Substitutions in an antibody Fv against an XRE-family regulator

The binder covered a helical surface on an XRE-family helix-turn-helix transcriptional regulator from Amycolatopsis, where several alanines and an exposed tryptophan lay among charged and polar side chains. All structures and outcomes here were model predictions, and experiments might show otherwise.

Target: MHEATPELGAALRAARKNAHWGVRELARRVGVHPAVISSWELGHRTPKPLDVAGILGALGVVGEQRQWILRMALTADLDRSLPGG

Starting Fv: VH: DVQLQESGPSLVKPSQTLSLTCSVTGDSSNILGWSWIRKFPGNRLEYMGYVYTDGKTNYNPSLKSRISITRDTSKNQYYLDLNSVTTEDTATYYCANFFLSYWGQGTLVTVSA VL: DIVLTQSPATLSVTPGNSVSLSCRASQSVGLFLHWYQQKSHESPRLLIKYASERASGIPSRFRGRGRGTRFRLSINSVETEDFGMYFCQQSRRTPFTFGGGTKLEIK

The two are predicted to dock like this:
Amino acid sequence: MHEATPELGAALRAARKNAHWGVRELARRVGVHPAVISSWELGHRTPKPLDVAGILGALGVVGEQRQWILRMALTADLDRSLPGG
Amino acid sequence: DVQLQESGPSLVKPSQTLSLTCSVTGDSSNILGWSWIRKFPGNRLEYMGYVYTDGKTNYNPSLKSRISITRDTSKNQYYLDLNSVTTEDTATYYCANFFLSYWGQGTLVTVSA
Amino acid sequence: DIVLTQSPATLSVTPGNSVSLSCRASQSVGLFLHWYQQKSHESPRLLIKYASERASGIPSRFRGRGRGTRFRLSINSVETEDFGMYFCQQSRRTPFTFGGGTKLEIK
Repeated sequence: MHEATPELGAALRAARKNAHWGVRELARRVGVHPAVISSWELGHRTPKPLDVAGILGALGVVGEQRQWILRMALTADLDRSLPGG
Repeated sequence: DVQLQESGPSLVKPSQTLSLTCSVTGDSSNILGWSWIRKFPGNRLEYMGYVYTDGKTNYNPSLKSRISITRDTSKNQYYLDLNSVTTEDTATYYCANFFLSYWGQGTLVTVSA
Repeated sequence: DIVLTQSPATLSVTPGNSVSLSCRASQSVGLFLHWYQQKSHESPRLLIKYASERASGIPSRFRGRGRGTRFRLSINSVETEDFGMYFCQQSRRTPFTFGGGTKLEIK
């Protein structure tokens, strides 16, 4: 069964849209192909915590929203790293 | 800082739709989404669902066929519609930001014939 | 759904004494466990986020600990203003859920 990260992806998309950025502009800023951004937002791939931190920095996300999104990213990364996963 | 205030009817008849408005004032520019929570008699809290600023929603499955959460960003307002209510829907309804660090004052809605 | 079980249901304490409240999750929520206080006729107030981090403006007598499925909220030297309901809430998986609450009352 595929591991899904729908809440992390949804939060990233909401952050991007709230900042009024397009997928292509964000992809250019963080140095990935636009399809990678889309895949992260849809939960098809799980971004690494550093990718998430970069996205949030580019979008100007601070405070409680940043903390929650980063903690989701860290949890998803740990789940991916654990034995039996 | 952000302030939230619920508004709507305090009495709704069974089978009708409960409709509430959350009005948001203050600096909400860094808030990504909004939630509705209700508290039943007896102090039980239920997270009803949320809407992101881009319109995407996530609803509690127990309410999925009856609940709608929508927004009007031009008015900085967020709405709850709960269809086909019964007396079991009597509760105090709260709006909050997604992370529940800002809460409205709450509004008691009684469902009674 | 992740069920959060709080105990005790009611906790009677004399002001000045310390108490500890328990929240147990039916499956791991990692650190995504938050604590709220609700006094009569008020909205809930966020006390502790992510198991142990005090929210802005929360006095240091409130302390949270735990990870996974077992969490505690401690209140050192309870003050009269602390009486009311305390709820835990998880944000690890939708639907987000609350515990049934612990009522803190004067002994």

Numbering is sequential along each chain rather than by an antibody scheme. Residues without a heavy-chain or light-chain label belong to the target.

1. Heavy-chain Phe99→Tyr came with light-chain Tyr50→Thr. The phenylalanine had rested against Glu64, Gln65 and Trp68, and the tyrosine against Gln67, Trp68 and Arg71. The pair was predicted to be detrimental. The binder shifted, with the new tyrosine meeting Trp68 and Met72, and the threonine Arg71 and Thr75. Thinner aromatic cover around Trp68 may have been responsible.

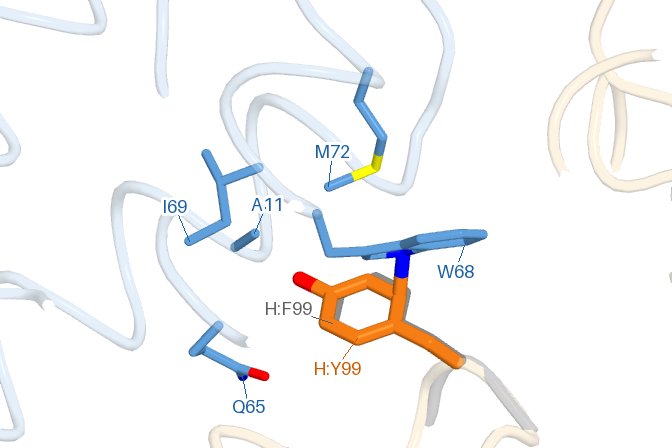
Heavy-chain Phe99→Tyr near Gln65, Trp68 and Met72, with the old binder overlaid on the new pose (old side chain gray, new orange, target residues blue). The close-ups each come from a single predicted structure, whose polar contacts are dashed; the description keeps to bonds found in a majority of the models.

2. Heavy-chain Asp54→Trp and Ser101→Gly replaced a salt bridge to Arg13 and a hydrogen bond to Glu64, respectively. The predicted binding call was a loss. In a shifted pose, the tryptophan lay along Arg13, Ala14 and Lys17, while the glycine made no lasting contact. The extra bulk apparently could not repay two lost polar interactions.

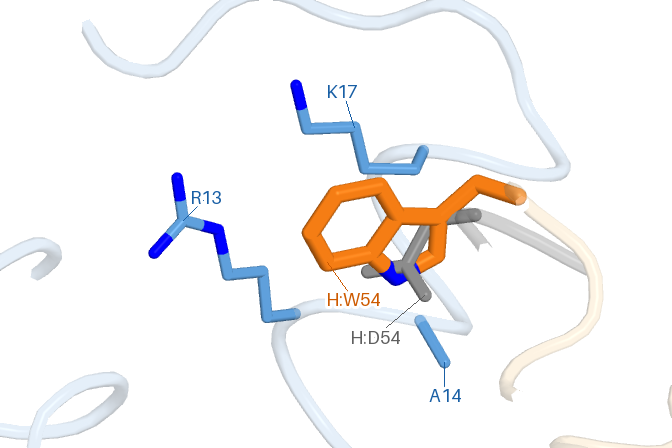
Heavy-chain Asp54→Trp beside Arg13, Ala14 and Lys17.

3. Light-chain Lys49→Arg and Glu53→Lys changed two hydrogen-bond partners of Gln67, the glutamate also pairing with Arg71. The variant was predicted to perform on par with the running best, which stayed unchanged. The binder moved, bringing the arginine against Trp68 and the lysine near the like-charged Arg71. New contacts elsewhere may have offset the lost bonds.

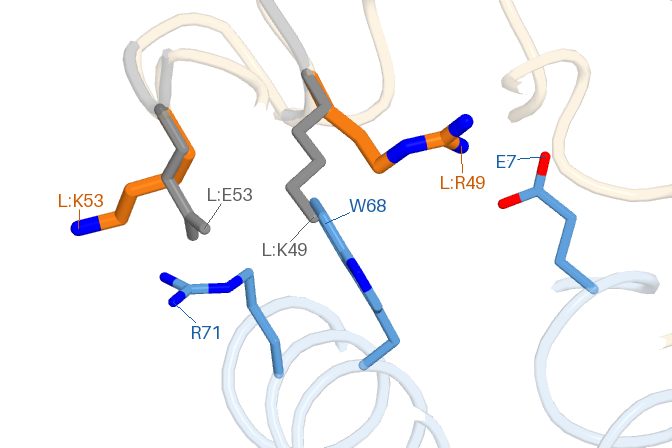
Light-chain Lys49→Arg and Glu53→Lys near Trp68 and Arg71, with the old binder overlaid on the new pose.

4. Light-chain Arg92→Phe replaced a residue that touched Thr75 and formed a salt bridge with Asp79. The complex was predicted to form far less readily. No reliable pose emerged, so the new contacts were unknown, but a neutral ring could not have supplied the charge pairing.

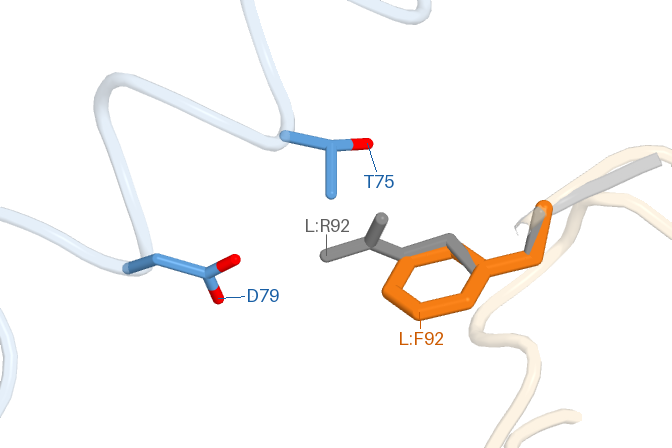
Light-chain Arg92→Phe near Thr75 and Asp79, with the variant overlaid on the earlier pose.

5. Light-chain Tyr50→Gly removed the ring lying against Gln67, Trp68 and Arg71. The prediction was unfavorable, and the binder's placement became uncertain. Together with the threonine in round 1, this suggested that the position needed a large side chain to span those residues.

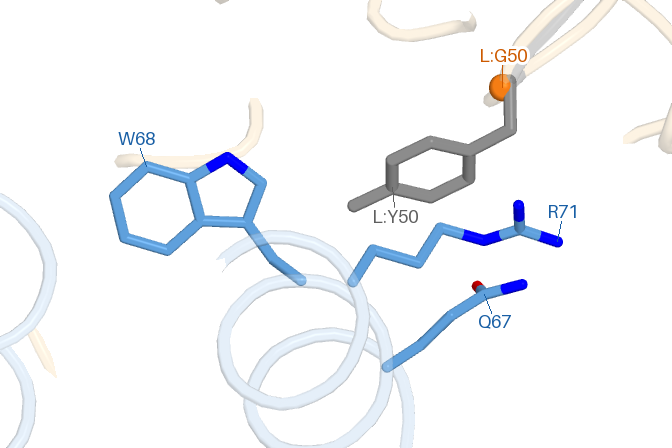
Light-chain Tyr50→Gly near Gln67, Trp68 and Arg71, with the variant overlaid on the earlier pose.

6. Heavy-chain Leu32→Val shortened a side chain touching Ala15, Asn18 and Gln65. The computed call was essentially no change, and leucine stayed. The binder resettled with valine against Ala11, Ala14 and Ala15, whose methyl groups probably offered comparable nonpolar contact.

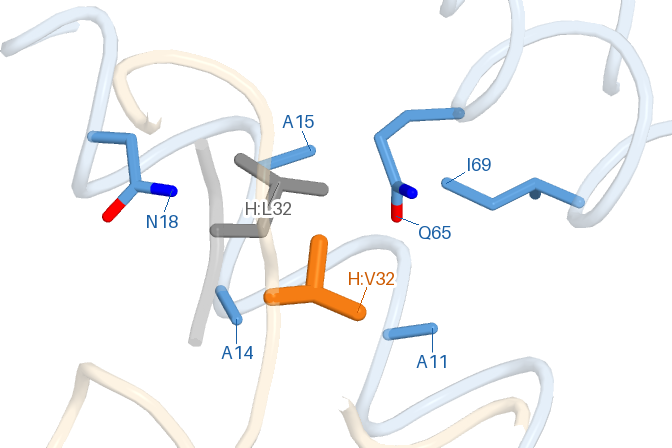
Heavy-chain Leu32→Val among Ala11, Ala14, Ala15 and Gln65.

7. Heavy-chain Asp54→Gln neutralized the residue that paired with Arg13 and touched Ala14 and Lys17. The variant was predicted to perform worse than the running best. Glutamine kept the latter two contacts but lost the salt bridge. As in round 2, this basic patch seemed to prefer an acid.

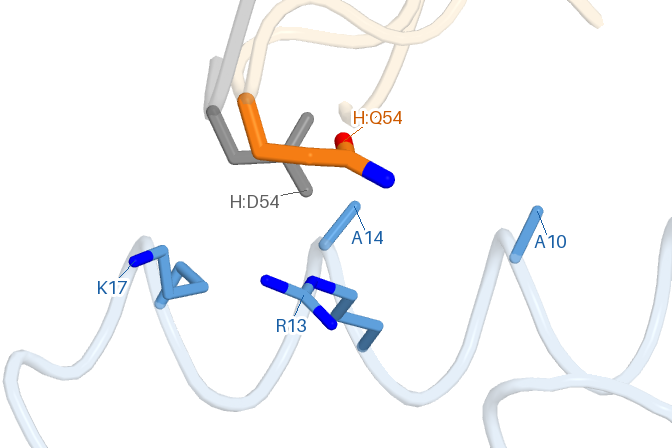
Heavy-chain Asp54→Gln beside Arg13, Ala14 and Lys17.

8. Heavy-chain Ile31→Asn altered a residue that only grazed Gln65. The complex was expected to form more readily, and this became the running best. Asparagine also just grazed Gln65, while neighboring heavy-chain Leu32 traded Ala15 and Asn18 for Ala11. The contacts did not clearly explain the gain.

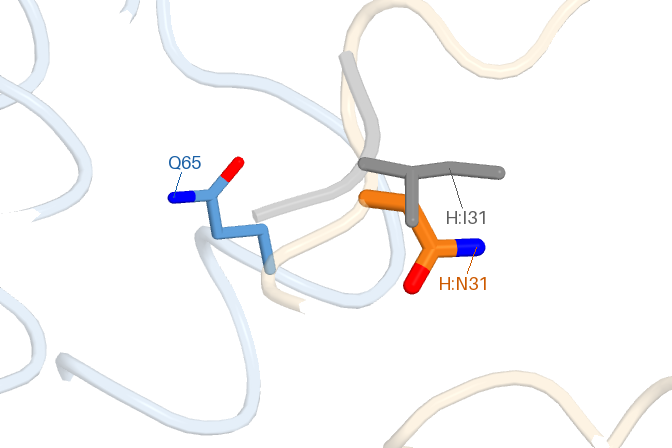
Heavy-chain Ile31→Asn near Gln65.

9. Heavy-chain Leu32→Arg and light-chain Thr94→Ile replaced residues that now touched Ala11 and brushed Glu7, respectively. The pair was predicted to be strongly detrimental, and no dependable pose was found. A long, charged side chain would plausibly suit the alanine patch poorly, though the isoleucine could also have contributed.

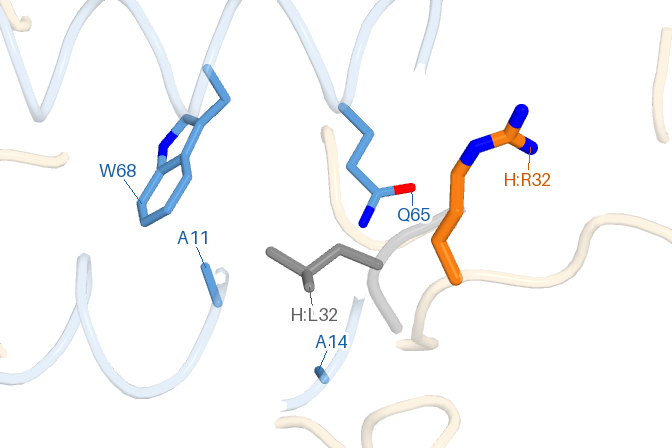
Heavy-chain Leu32→Arg near Ala11, Ala14 and Gln65, with the variant overlaid on the earlier pose.

10. Light-chain Gly30→Ser added a side chain where there had been no persistent target contact. The predicted call was no real change, so it was not carried forward. Serine only skimmed Thr75, probably too lightly to matter.

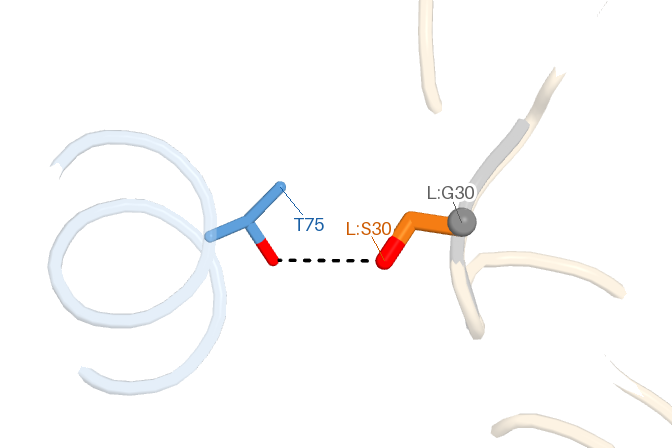
Light-chain Gly30→Ser near Thr75.

11. Heavy-chain Lys56→Tyr accompanied light-chain Leu31→Ser. The lysine had touched Ala10, and the leucine had brushed Arg71. The variant was predicted to outperform the running best, and both substitutions were kept. Tyrosine retained Ala10, serine hydrogen-bonded to Arg71, and light-chain Phe96 reached Trp68. The new bond and the removal of a positive charge near Arg13 could each have helped.

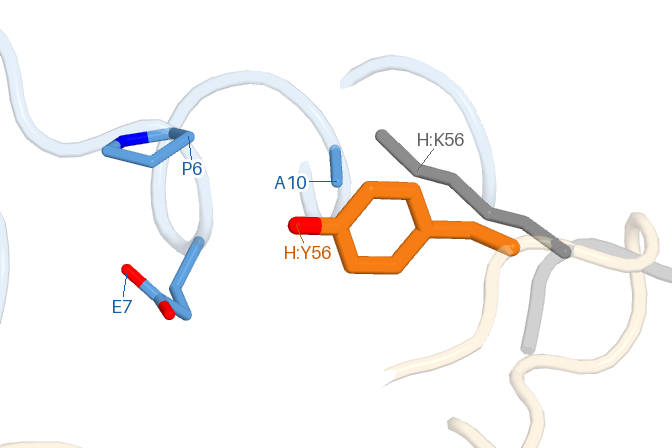
Heavy-chain Lys56→Tyr beside Pro6, Glu7 and Ala10.

12. Heavy-chain Leu32→Ser and Tyr50→Gln replaced a leucine against Ala11 and Gln65 and a tyrosine at the fringe of Glu7. The complex was expected to form much less readily. Serine hydrogen-bonded to Gln65 but left Ala11, glutamine made no stable contact, and light-chain Ser91 and Phe96 lost Trp68. The lost packing probably outweighed the new bond.

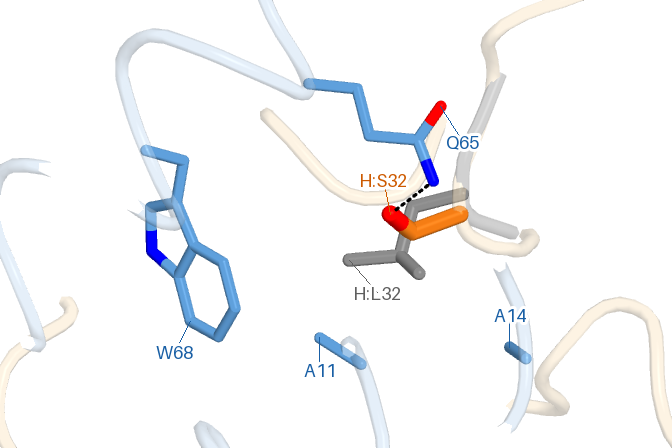
Heavy-chain Leu32→Ser near Ala11, Ala14, Gln65 and Trp68.

13. Heavy-chain Ser29→Ile and light-chain Ser91→Gly changed serines that skimmed Asn18 and sat against Trp68, respectively. The prediction was heavily unfavorable. Neither new residue held a target contact, and heavy-chain contacts with Ala10 and Ala11 were lost too. A gap beside Trp68 was one possible cause, but neither substitution was tested alone.

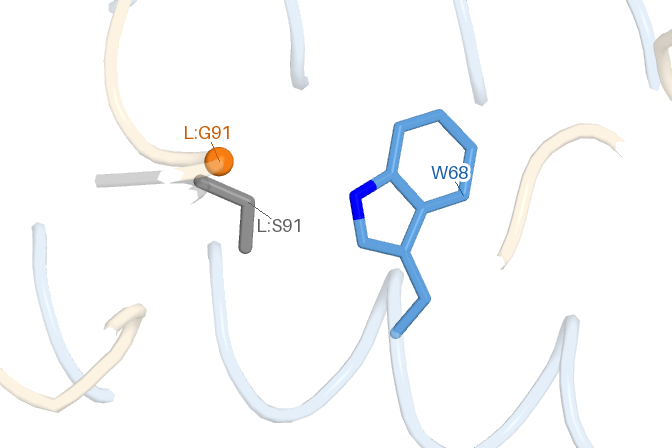
Light-chain Ser91→Gly beside Trp68.

14. Heavy-chain Tyr56→Arg replaced the ring resting on Ala10. The computed call was a loss. Arginine still reached Ala10 but put a positive charge close to Arg13, as the starting lysine had done. Repulsion was the likely reason, consistent with round 11.

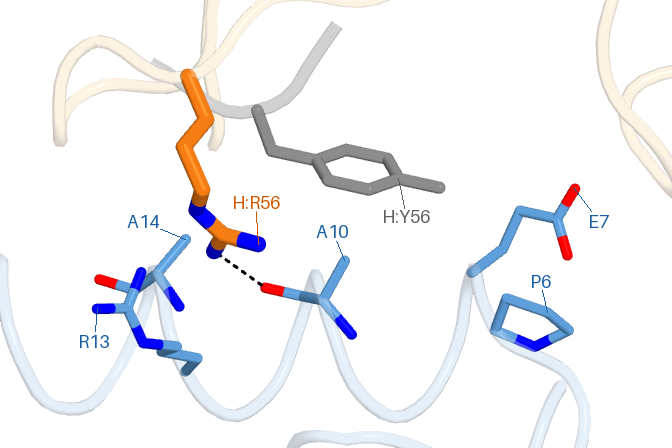
Heavy-chain Tyr56→Arg near Ala10 and Arg13.

15. Heavy-chain Leu32→Phe, at the contact with Ala11 and Gln65, came with light-chain Gly30→Ser, where glycine had no steady partner. The variant was predicted to beat the running best, and both were kept. Phenylalanine held the same partners, and serine grazed Thr75. Since that serine had been neutral on an earlier background, fuller packing by the ring was the likelier explanation.

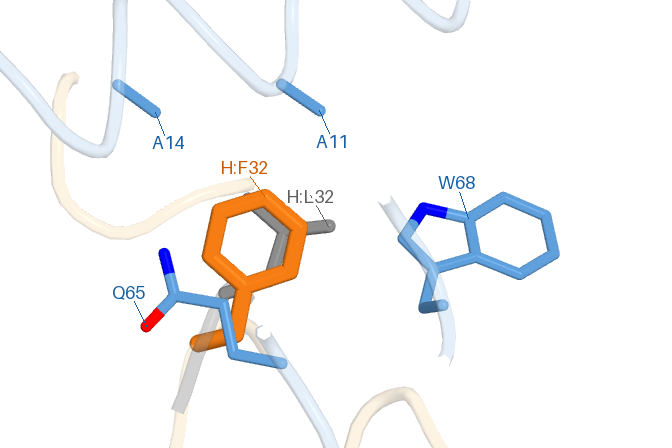
Heavy-chain Leu32→Phe among Ala11, Ala14, Gln65 and Trp68.

The round 15 design was the best overall, with a confidently modelled interface and far better predicted binding than the start. It carried heavy-chain Ile31→Asn, Leu32→Phe and Lys56→Tyr, plus light-chain Gly30→Ser and Leu31→Ser.

Final Fv: VH: DVQLQESGPSLVKPSQTLSLTCSVTGDSSNNFGWSWIRKFPGNRLEYMGYVYTDGYTNYNPSLKSRISITRDTSKNQYYLDLNSVTTEDTATYYCANFFLSYWGQGTLVTVSA VL: DIVLTQSPATLSVTPGNSVSLSCRASQSVSSFLHWYQQKSHESPRLLIKYASERASGIPSRFRGRGRGTRFRLSINSVETEDFGMYFCQQSRRTPFTFGGGTKLEIK

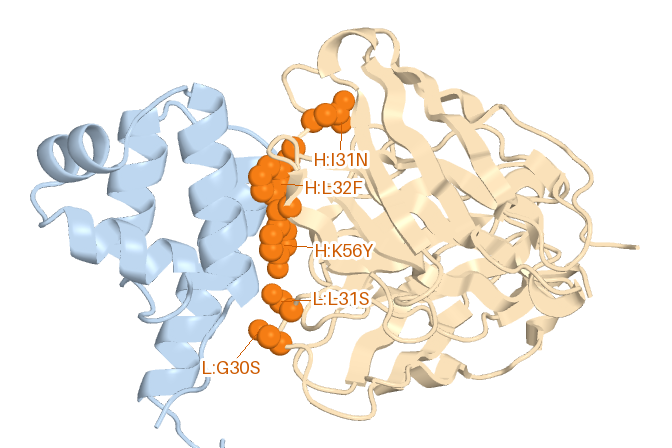
The final complex, with the target pale blue, the binder pale orange and side chains differing from the start as orange spheres.

Overall, the predictions favored enclosing Trp68 with heavy-chain Phe98 and Phe99 and light-chain Phe32, Ser91 and Phe96, with light-chain Tyr50 alongside on Gln67 and Arg71. The alanine patch suited a nonpolar residue at heavy-chain 32, apparently phenylalanine most of all, and tyrosines at heavy-chain 52 and 56. Around the rim, they favored light-chain Arg92 opposite Asp79, a small hydrogen-bonding residue at light-chain 31 facing Arg71, and heavy-chain Asp54 by the basic patch, although its Arg13 salt bridge was not evident in the final model. The changes to avoid were positive charge near Arg13, neutral replacements for heavy-chain Asp54 or light-chain Arg92, and shrinking light-chain Tyr50. With less certainty, since they came in pairs, the predictions also disfavored polar or charged residues at heavy-chain 32 and glycine at light-chain 91.